Q: The target is a bacterial two-component system response regulator, with this sequence: MLARILIVEDHPDSREILRIQIERLGYGVIEARSGEEAIEKALAQNPDLIIMDLRLPGINGIEATVVLKQSSNTSHIPVIAHSASREENCKAEALKAGMVEFLPKPTPPKVFAEVLQRHLGMSTEGQYRRAGGN

The starting nanobody, numbered sequentially along its chain, is: QVQLVESGGGLVQAGGSLRLSCAASGSIGIIFAMGWYRQAPGKQRELVATIVANGRINYADSVKGRFTISRDNAKNTVYLQMNSLKPEDTAVYYCRHLMQDGGIVFFYWGQGTQVTVSS

Predicted starting complex, target first:
Amino acid sequence: MLARILIVEDHPDSREILRIQIERLGYGVIEARSGEEAIEKALAQNPDLIIMDLRLPGINGIEATVVLKQSSNTSHIPVIAHSASREENCKAEALKAGMVEFLPKPTPPKVFAEVLQRHLGMSTEGQYRRAGGN
Amino acid sequence: QVQLVESGGGLVQAGGSLRLSCAASGSIGIIFAMGWYRQAPGKQRELVATIVANGRINYADSVKGRFTISRDNAKNTVYLQMNSLKPEDTAVYYCRHLMQDGGIVFFYWGQGTQVTVSS
């Protein structure tokens, strides 16, 4: 079963590029265009991981993550920040909201793949590797 | 249970104004956001305006400068002041709250109120 990643990005061209990038790494993709849609789809479709743009229409990515972490059926989903800002206060806010990683724009594809594997490797290989001791 | 009741819709001439209200009642939990959506015949429901618990406000481009969202937290009520109305604003307007109830986050929707703008 392919791990399914919810990508949250309001710009259509950027979202398409990200979708293709994630699909080429071997993952399924769920798309959202706003913070509200991200919450709605996380609740309905139970993605294995969320890549969250911090600047979104309506509720922003920080606010959406706070909401997701305060709902018992989505609080387990790792959320990765995806942001043009590299300032320490923006990263600190993301981590305090409950995000597990902060990826700046741009992030090299190899780094992107490594971060996804870090947070998904146990869930996608967990049954096989945990039963085998790894 | 939470109920959302919209009011203030009706028929108005182009260029006119309406003020929508949405009162929340019942066991009101933690509110994360309140907002207004609309659905015209044959179209998908679309965001009109959102006010987040911390006071941050966002508008759809199509209504910016004409519509104003506000709230009265003491009355658990959110408002939409609609000025310079156009026939294109004709739709059913829905109030929506995003709030926690019993440790789970829900979207709560009102029944909707019709707004009709005649030319």
């Amino acid at each position: 079963m392919l791990a399914r990643i919810l990508i949250v990005e309001d710009h259509p061209d950027s979202r398409e590029i990200l979708r293709i990038q994630i699909e080429r790494l071997g993952y399924g993709v769920i798309e959202a265009r706003s913070g509200e849609e991200a919450i709605e789809k996380a609740l309905a479709q139970n993605p294995d991981l969320i890549i969250m743009d911090l600047r979104l229409p309506g509720i922003n990515g920080i606010e959406a993550t706070v909401v997701l972490k305060q709902s018992s059926n989505t609080s387990h989903i790792p959320v990765i920040a995806h942001s043009a800002s590299r300032e320490e206060n923006c990263k600190a806010e993301a981590l305090k909201a409950g995000m597990v990683e902060f990826l700046p724009k741009p992030t090299p594809p190899k780094v992107f793949a490594e971060v996804l594997q870090r947070h998904l490797g146990m869930s996608t290989e967990g049954q096989y590797r945990r039963a085998g001791g790894n | 249970q939470v109920q959302l009741v919209e009011s203030g819709g009706g028929l108005v001439q182009a260029g006119g104004s309406l003020r929508l209200s949405c009162a929340a009642s019942g066991s009101i939990g933690i509110i994360f956001a309140m907002g207004w959506y609309r659905q015209a015949p044959g179209k998908q429901r679309e965001l009109v305006a959102t006010i987040v618990a911390n006071g941050r406000i966002n508008y759809a481009d199509s209504v910016k400068g004409r519509f104003t969202i506000s709230r009265d937290n003491a009355k658990n009520t959110v408002y939409l002041q609609m000025n310079s109305l156009k026939p294109e604003d004709t739709a059913v307007y829905y109030c929506r709250h995003l709030m926690q109830d019993g440790g789970i986050v829900f979207f709560y929707w009102g029944q909707g109120t019709q707004v009709t703008v005649s030319s």

A: All structures and binding outcomes here are computational predictions, and none has been measured.

Q: What does N54T+N58D do in the first trial?

A: The pair is predicted to boost binding and becomes the reference. Both positions are in CDR2. Thr54, like the asparagine before it, only grazes the target's Glu63. Asp58 keeps the hydrogen bond to the backbone of target Gly58 and now also packs against that residue, as does the binder's Thr50. A closer fit to this loop may explain the gain, though neither substitution is tested alone.

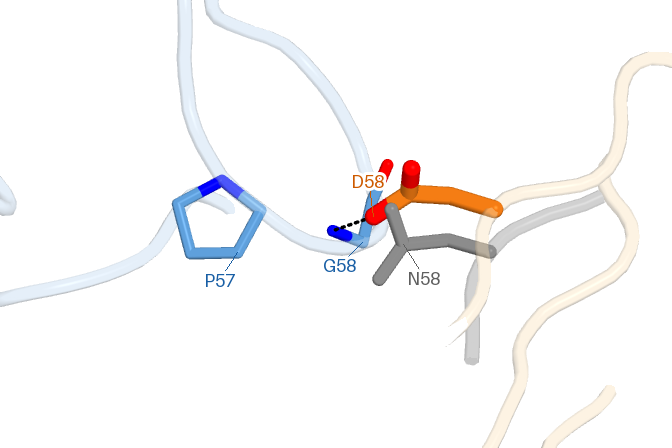
N58D is shown beside target Pro57 and Gly58, with the old side chain gray, the new one orange and target residues blue. Throughout, dashed lines are the polar contacts of just the one model drawn; the description keeps to bonds found in a majority of the models.

Q: How does T50S+V105N fare?

A: It is far inferior by the score, and no reliable binding pose emerges. In the reference, Thr50 hydrogen-bonds to target Glu36 and rests on Gly58, while Val105 in CDR3 packs against target Val67 and Ser71. A polar asparagine may suit that partly hydrophobic spot poorly, but serine also removes a methyl group, so the cause is unresolved.

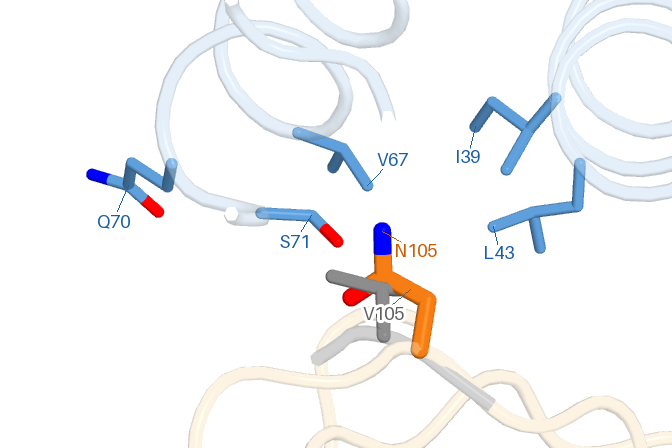
V105N is shown with target Ile39, Leu43, Val67, Gln70 and Ser71.

Q: What about T50F?

A: It brings a predicted loss. Phenylalanine packs against target Gly58 and Ile59 but has no hydroxyl to offer Glu36, and the binder's Asp58 stops packing on Gly58. The ring may be too bulky to let CDR2 lie close to the loop.

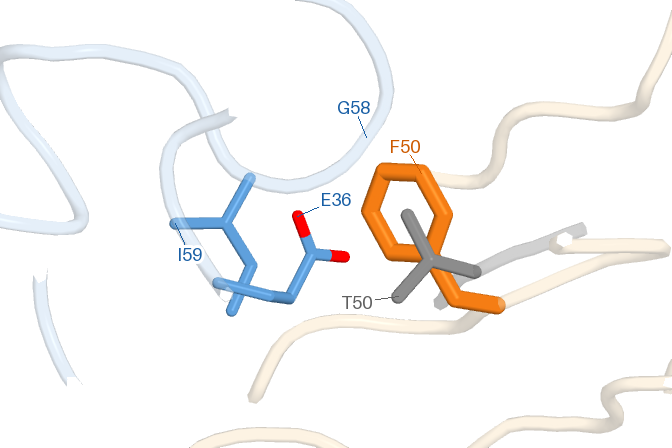
T50F is shown with target Glu36, Gly58 and Ile59.

Q: And T50S+I104L?

A: This is predicted to diminish binding. Ser50 only brushes target Gly58 and Ile59 and lacks threonine's hydrogen bond to Glu36. In CDR3, Leu104 skims target Ser71, Ser72 and Asn73 as isoleucine does, but neighboring Val105 loses its backbone hydrogen bond to Ser71. Either substitution could contribute. The milder loss here hints that V105N adds to the damage in the earlier T50S pair.

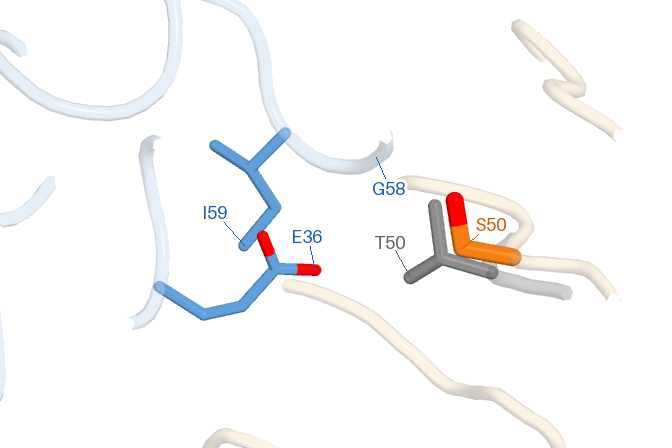
T50S is shown with target Glu36, Gly58 and Ile59.

Q: What happens with F32M+G103L?

A: The predicted loss is large, and the nanobody has no dependable pose. In the reference, Phe32 in CDR1 lies against target Val67 and Gln70, and Gly103 in CDR3 forms a main-chain hydrogen bond with the backbone of target Ser72. Methionine gives up a flat, rigid ring, and leucine restricts a backbone that glycine leaves flexible. Either could unsettle the fit.

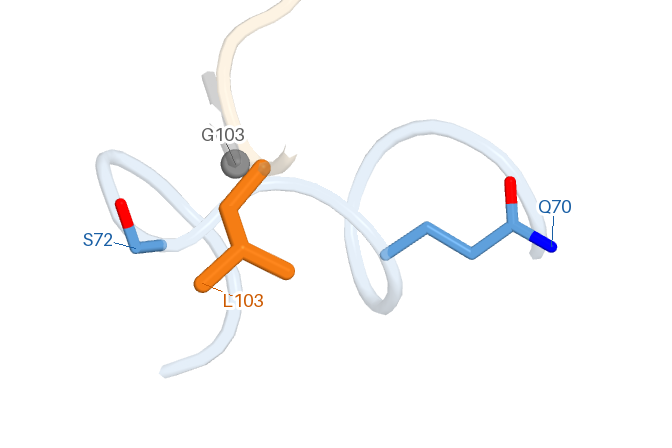
G103L is shown with target Gln70 and Ser72.

Q: Where does A53N+Q100V come out?

A: It is superior by the score and takes over as the reference. Position 53 in CDR2 has no stable target contact with either residue. In CDR3, Val100 gives up glutamine's hydrogen bond to the backbone of target Gln70 and only lightly touches Val67 and Gln70.

The surrounding contacts shift too. The binder's Phe32 moves from target Gln70 toward Glu63, and its Ala33 leaves Ile59. Val105 gains packing on target Leu43 while losing its backbone bond to Ser71. Better seating on the helices may outweigh the lost hydrogen bonds, but the credit belongs to the pair.

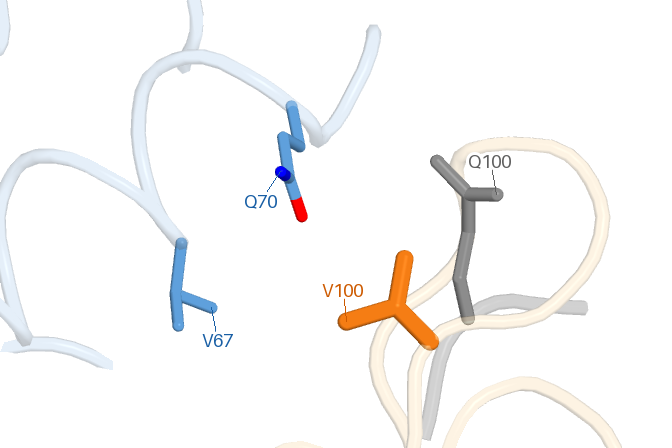
Q100V is shown with target Val67 and Gln70.

Q: What is the result of F32Y+R56Q?

A: It is predicted to be very damaging, leaving no trustworthy pose. Arg56 in CDR2 normally packs against target Glu63, forms a salt bridge with it and hydrogen-bonds to the Gly58 backbone. Neutral glutamine cannot make that salt bridge. Tyrosine, meanwhile, adds a hydroxyl to the ring that sits on Glu63 and Val67. Lost charge and crowding are both plausible causes.

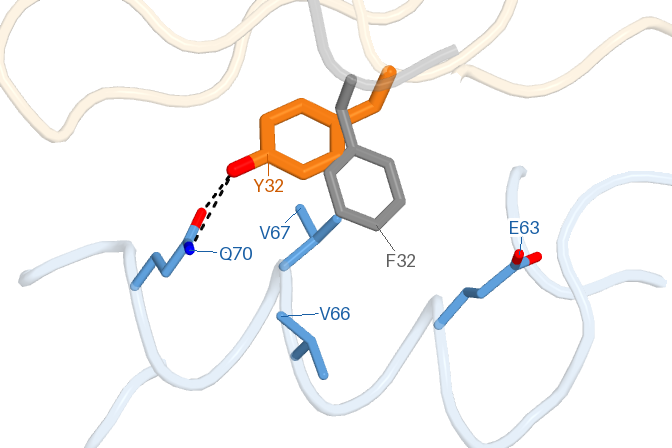
F32Y is shown with target Glu63, Val66, Val67 and Gln70.

Q: How about G103Q+F107N?

A: Binding is predicted to diminish sharply. Gln103 keeps the backbone bond to target Ser72, packs against it and adds a backbone hydrogen bond to Ser71. Further along CDR3, Asn107 hydrogen-bonds to target Glu40, whereas phenylalanine covers Glu36, Ile39 and Glu40. The binder's Arg96 gains packing on Glu36. Losing the ring seems the likelier cause, since a small amide cannot cover the same helix surface, but the pair does not isolate it.

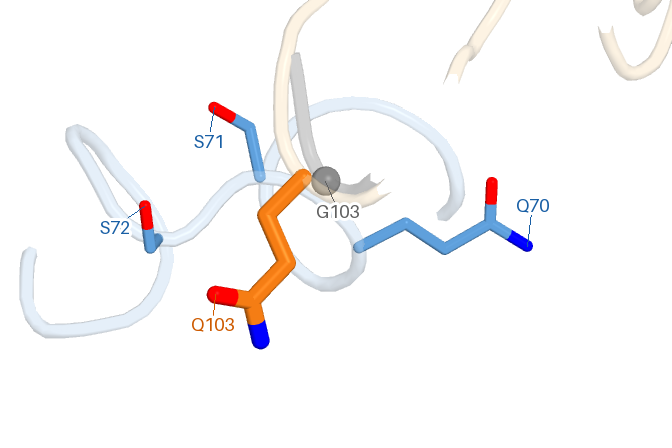
G103Q is shown with target Gln70, Ser71 and Ser72.

Q: What does M34V do?

A: It gives a predicted gain and is carried into the reference. Neither methionine nor valine at this CDR1 position makes a lasting contact with the target, so the contacts do not explain the result. An effect on the nanobody's internal packing is possible.

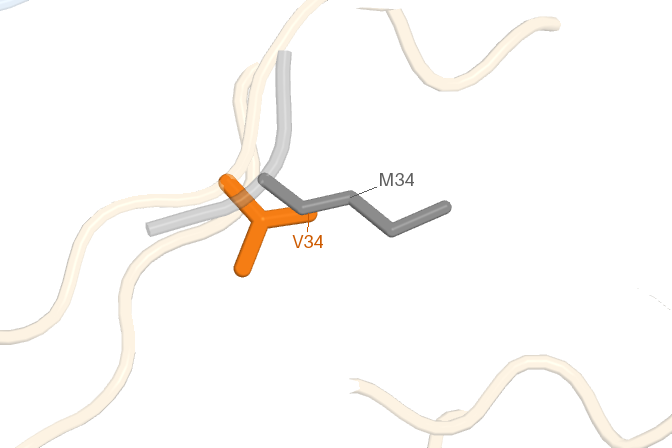
M34V is shown with no target residue close enough to be drawn.

Q: What comes of F32R+F107P?

A: The design is far inferior by the score. Phe32 in the reference spans target Glu63, Val66 and Val67; arginine keeps only the Val67 packing and hydrogen-bonds to Gln70. Pro107 touches target Leu43 instead of covering Glu36, Ile39 and Glu40, and the binder's Arg56 stops packing on Glu63.

Elsewhere, the binder's Ala33 meets target Ile59, and its Tyr37 and Gln44 hydrogen-bond to target Glu36 and Arg33, respectively. These additions apparently cannot replace the aromatic rings.

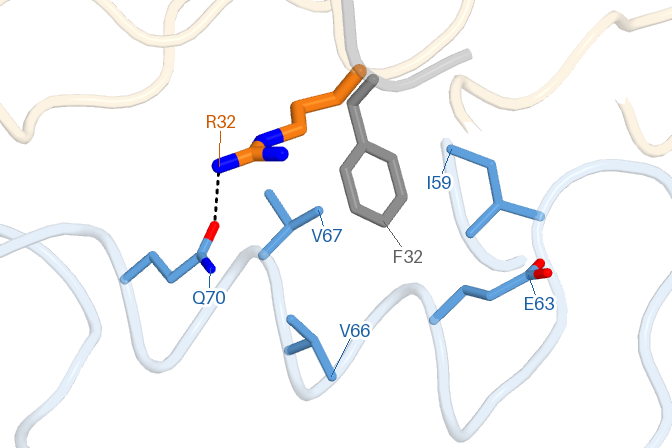
F32R is shown with target Ile59, Glu63, Val66, Val67 and Gln70.

Q: And V52N?

A: This single substitution causes a large predicted loss. Val52 in CDR2 packs against target Glu63, and asparagine hydrogen-bonds to it instead. Glutamate has a nonpolar stem as well as a charged tip, and valine may fit that stem while Arg56 pairs with the charge. The new bond may not repay the cost of stripping water from an amide.

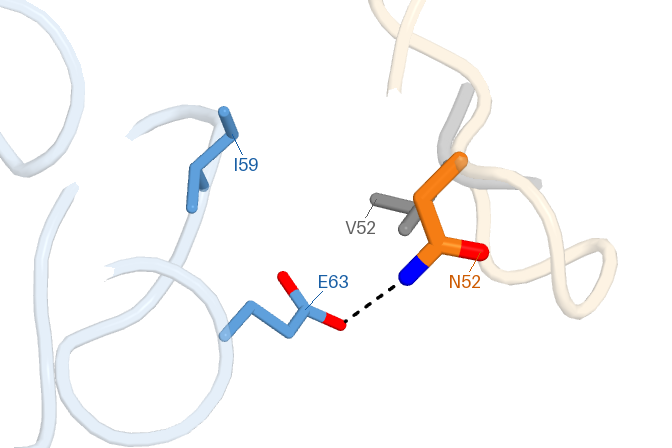
V52N is shown with target Ile59 and Glu63.

Q: How does D58S+V100I compare?

A: It is predicted to be tolerated, with essentially no change, so the reference stays. Ser58 loses the hydrogen bond to the target's Gly58 backbone and keeps only slight contact. The larger Ile100 packs against target Val67, which valine merely grazes. These effects may cancel, or both may be small.

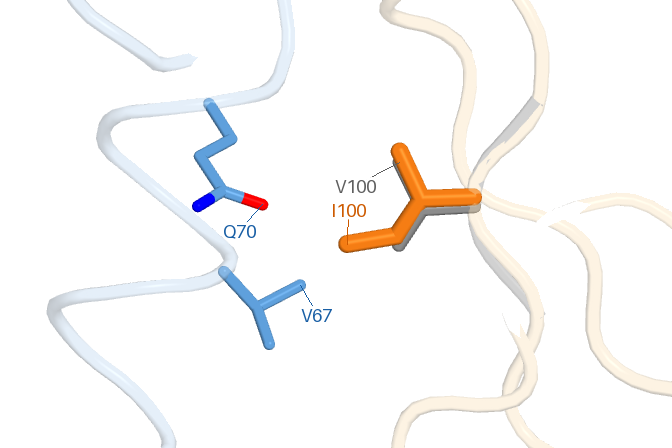
V100I is shown with target Val67 and Gln70.

Q: What about T50I+L98I?

A: Together they are predicted to be strongly damaging. Ile50 adds target Ile59 to threonine's packing on Gly58. In CDR3, Leu98 lightly touches target Ile39, Ile59 and Val67, while isoleucine grazes Glu36 and Ile59.

The binder's Phe32 gains packing on Ile59 and its Asp58 on Gly58, and Tyr37 hydrogen-bonds to Glu36. However, framework Leu47 leaves target Pro57, and Phe107 leaves Glu36. The altered side-chain shapes may shift the nanobody off its better fit, with neither clearly responsible.

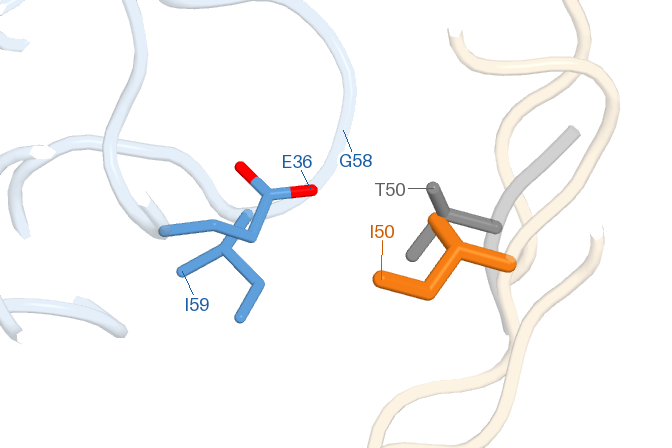
T50I is shown with target Glu36, Gly58 and Ile59.

Q: What does R96G do?

A: It is predicted to diminish binding greatly. Arg96 in CDR3, initially paired with target Glu36, forms a salt bridge with Glu40 in the current reference. Glycine makes no steady contact. The binder's Tyr37 gains a hydrogen bond to Glu36 and its Asp58 packs on Gly58, but the result suggests that this acidic patch needs a long, positive partner.

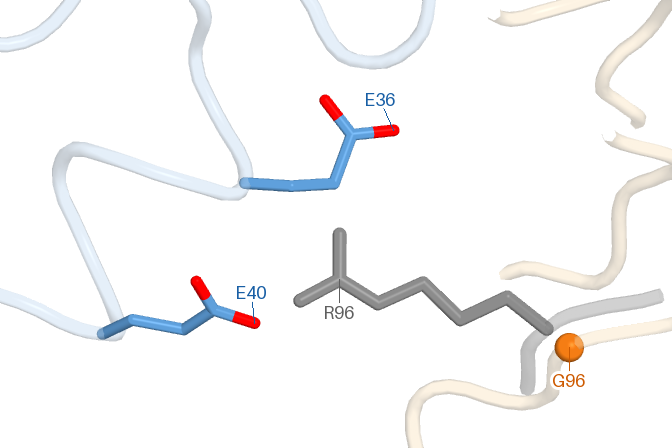
R96G is shown with target Glu36 and Glu40.

Q: How does I28V+D58S fare?

A: It is about level by the score and is not kept. Position 28 in CDR1 has no consistent target contact either way. Ser58 again trades the hydrogen bond to target Gly58 for a light touch. As both pairs containing D58S are neutral, that bond is probably dispensable.

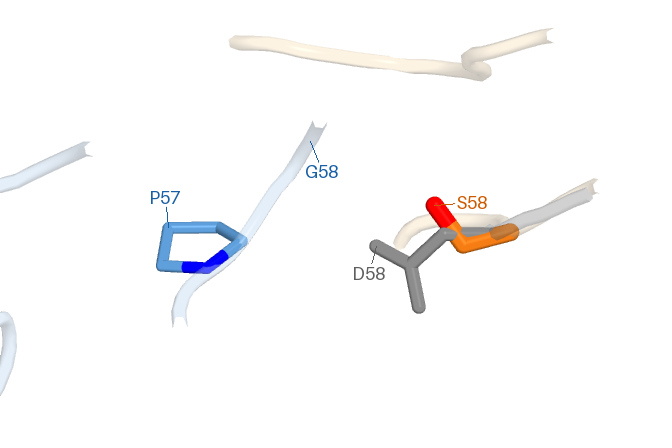
D58S is shown with target Pro57 and Gly58.

Q: And T54D+R96F?

A: The outcome is a large predicted loss. Asp54 puts a negative charge near target Glu63, which threonine only brushes. Phe96 packs on target Glu36 but cannot form the Glu40 salt bridge.

The binder's Phe32 and Val52 both come off Glu63, and Leu47 leaves Pro57. In exchange, its Ala33 packs on target Ile59, Thr50 hydrogen-bonds to Glu36, and Arg45 makes a backbone hydrogen bond to target Arg33. R96G suggests that losing arginine could be enough, and repulsion at Glu63 may add to it.

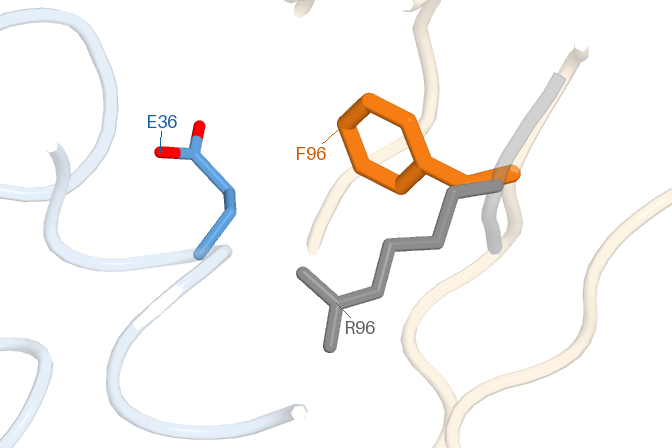
R96F is shown with target Glu36, with the old binder laid onto the new pose.

Q: What does T50S do by itself?

A: It is inferior by the score. In this reference, Thr50 packs against target Gly58 without a steady bond to Glu36, and serine makes only faint contact. Since both have a hydroxyl, threonine's methyl group probably supplies the fit. With the larger phenylalanine also giving a loss, the position appears sensitive to size.

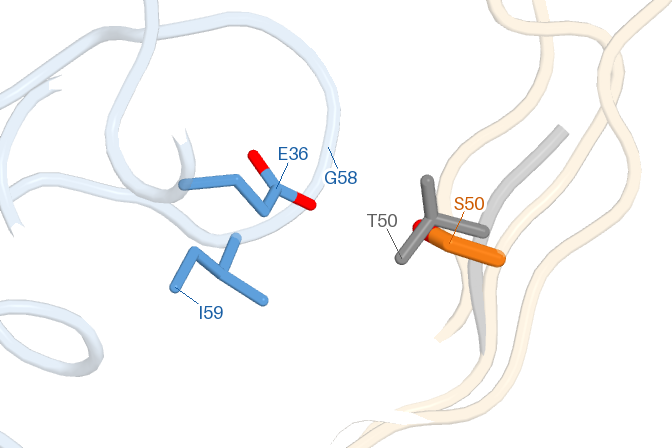
T50S is shown with target Glu36, Gly58 and Ile59.

Q: Which design is best overall?

A: It is the reference carrying M34V+A53N+N54T+N58D+Q100V, which has a confidently predicted interface and is far superior to the start by the score.

Its sequence is: QVQLVESGGGLVQAGGSLRLSCAASGSIGIIFAVGWYRQAPGKQRELVATIVNTGRIDYADSVKGRFTISRDNAKNTVYLQMNSLKPEDTAVYYCRHLMVDGGIVFFYWGQGTQVTVSS

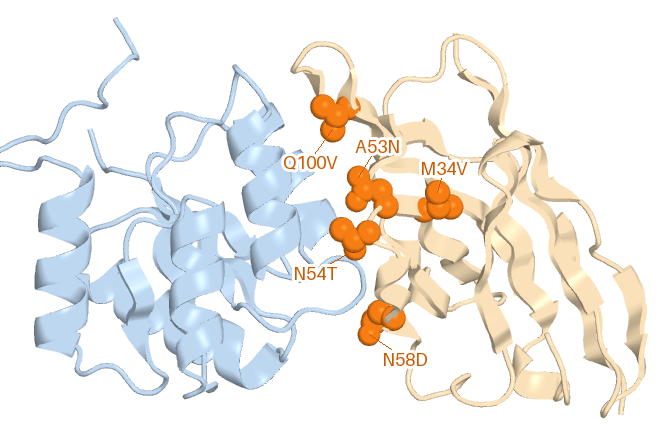
The whole final complex is shown with the target pale blue, the binder pale orange and side chains that differ from the start as orange spheres.

Q: What does this target want from a binder?

A: The predictions favor positive charges facing its glutamates, with nonpolar packing alongside. The binder's Arg96 pairs with target Glu40, and Arg56 with Glu63. Val52 packs on Glu63, and Thr50 fits against target Gly58, with Leu47 on nearby Pro57. The single substitutions support Arg96, Val52 and Thr50 most directly.

Paired substitutions suggest keeping Phe32 on target Glu63, Val66 and Val67, Phe107 on Glu36, Ile39 and Glu40, and Val105 on Leu43 and Val67. Gly103 meets target Ser72 through its backbone. Val34 is favored despite lacking a steady contact, while binder position 58 appears to accept aspartate or serine, and position 100 valine or isoleucine.

The predictions disfavor removing the arginines, shrinking or enlarging Thr50, and probably placing an acid near Glu63. They also disfavor trading well-fitted nonpolar side chains for polar ones, even when a new hydrogen bond forms.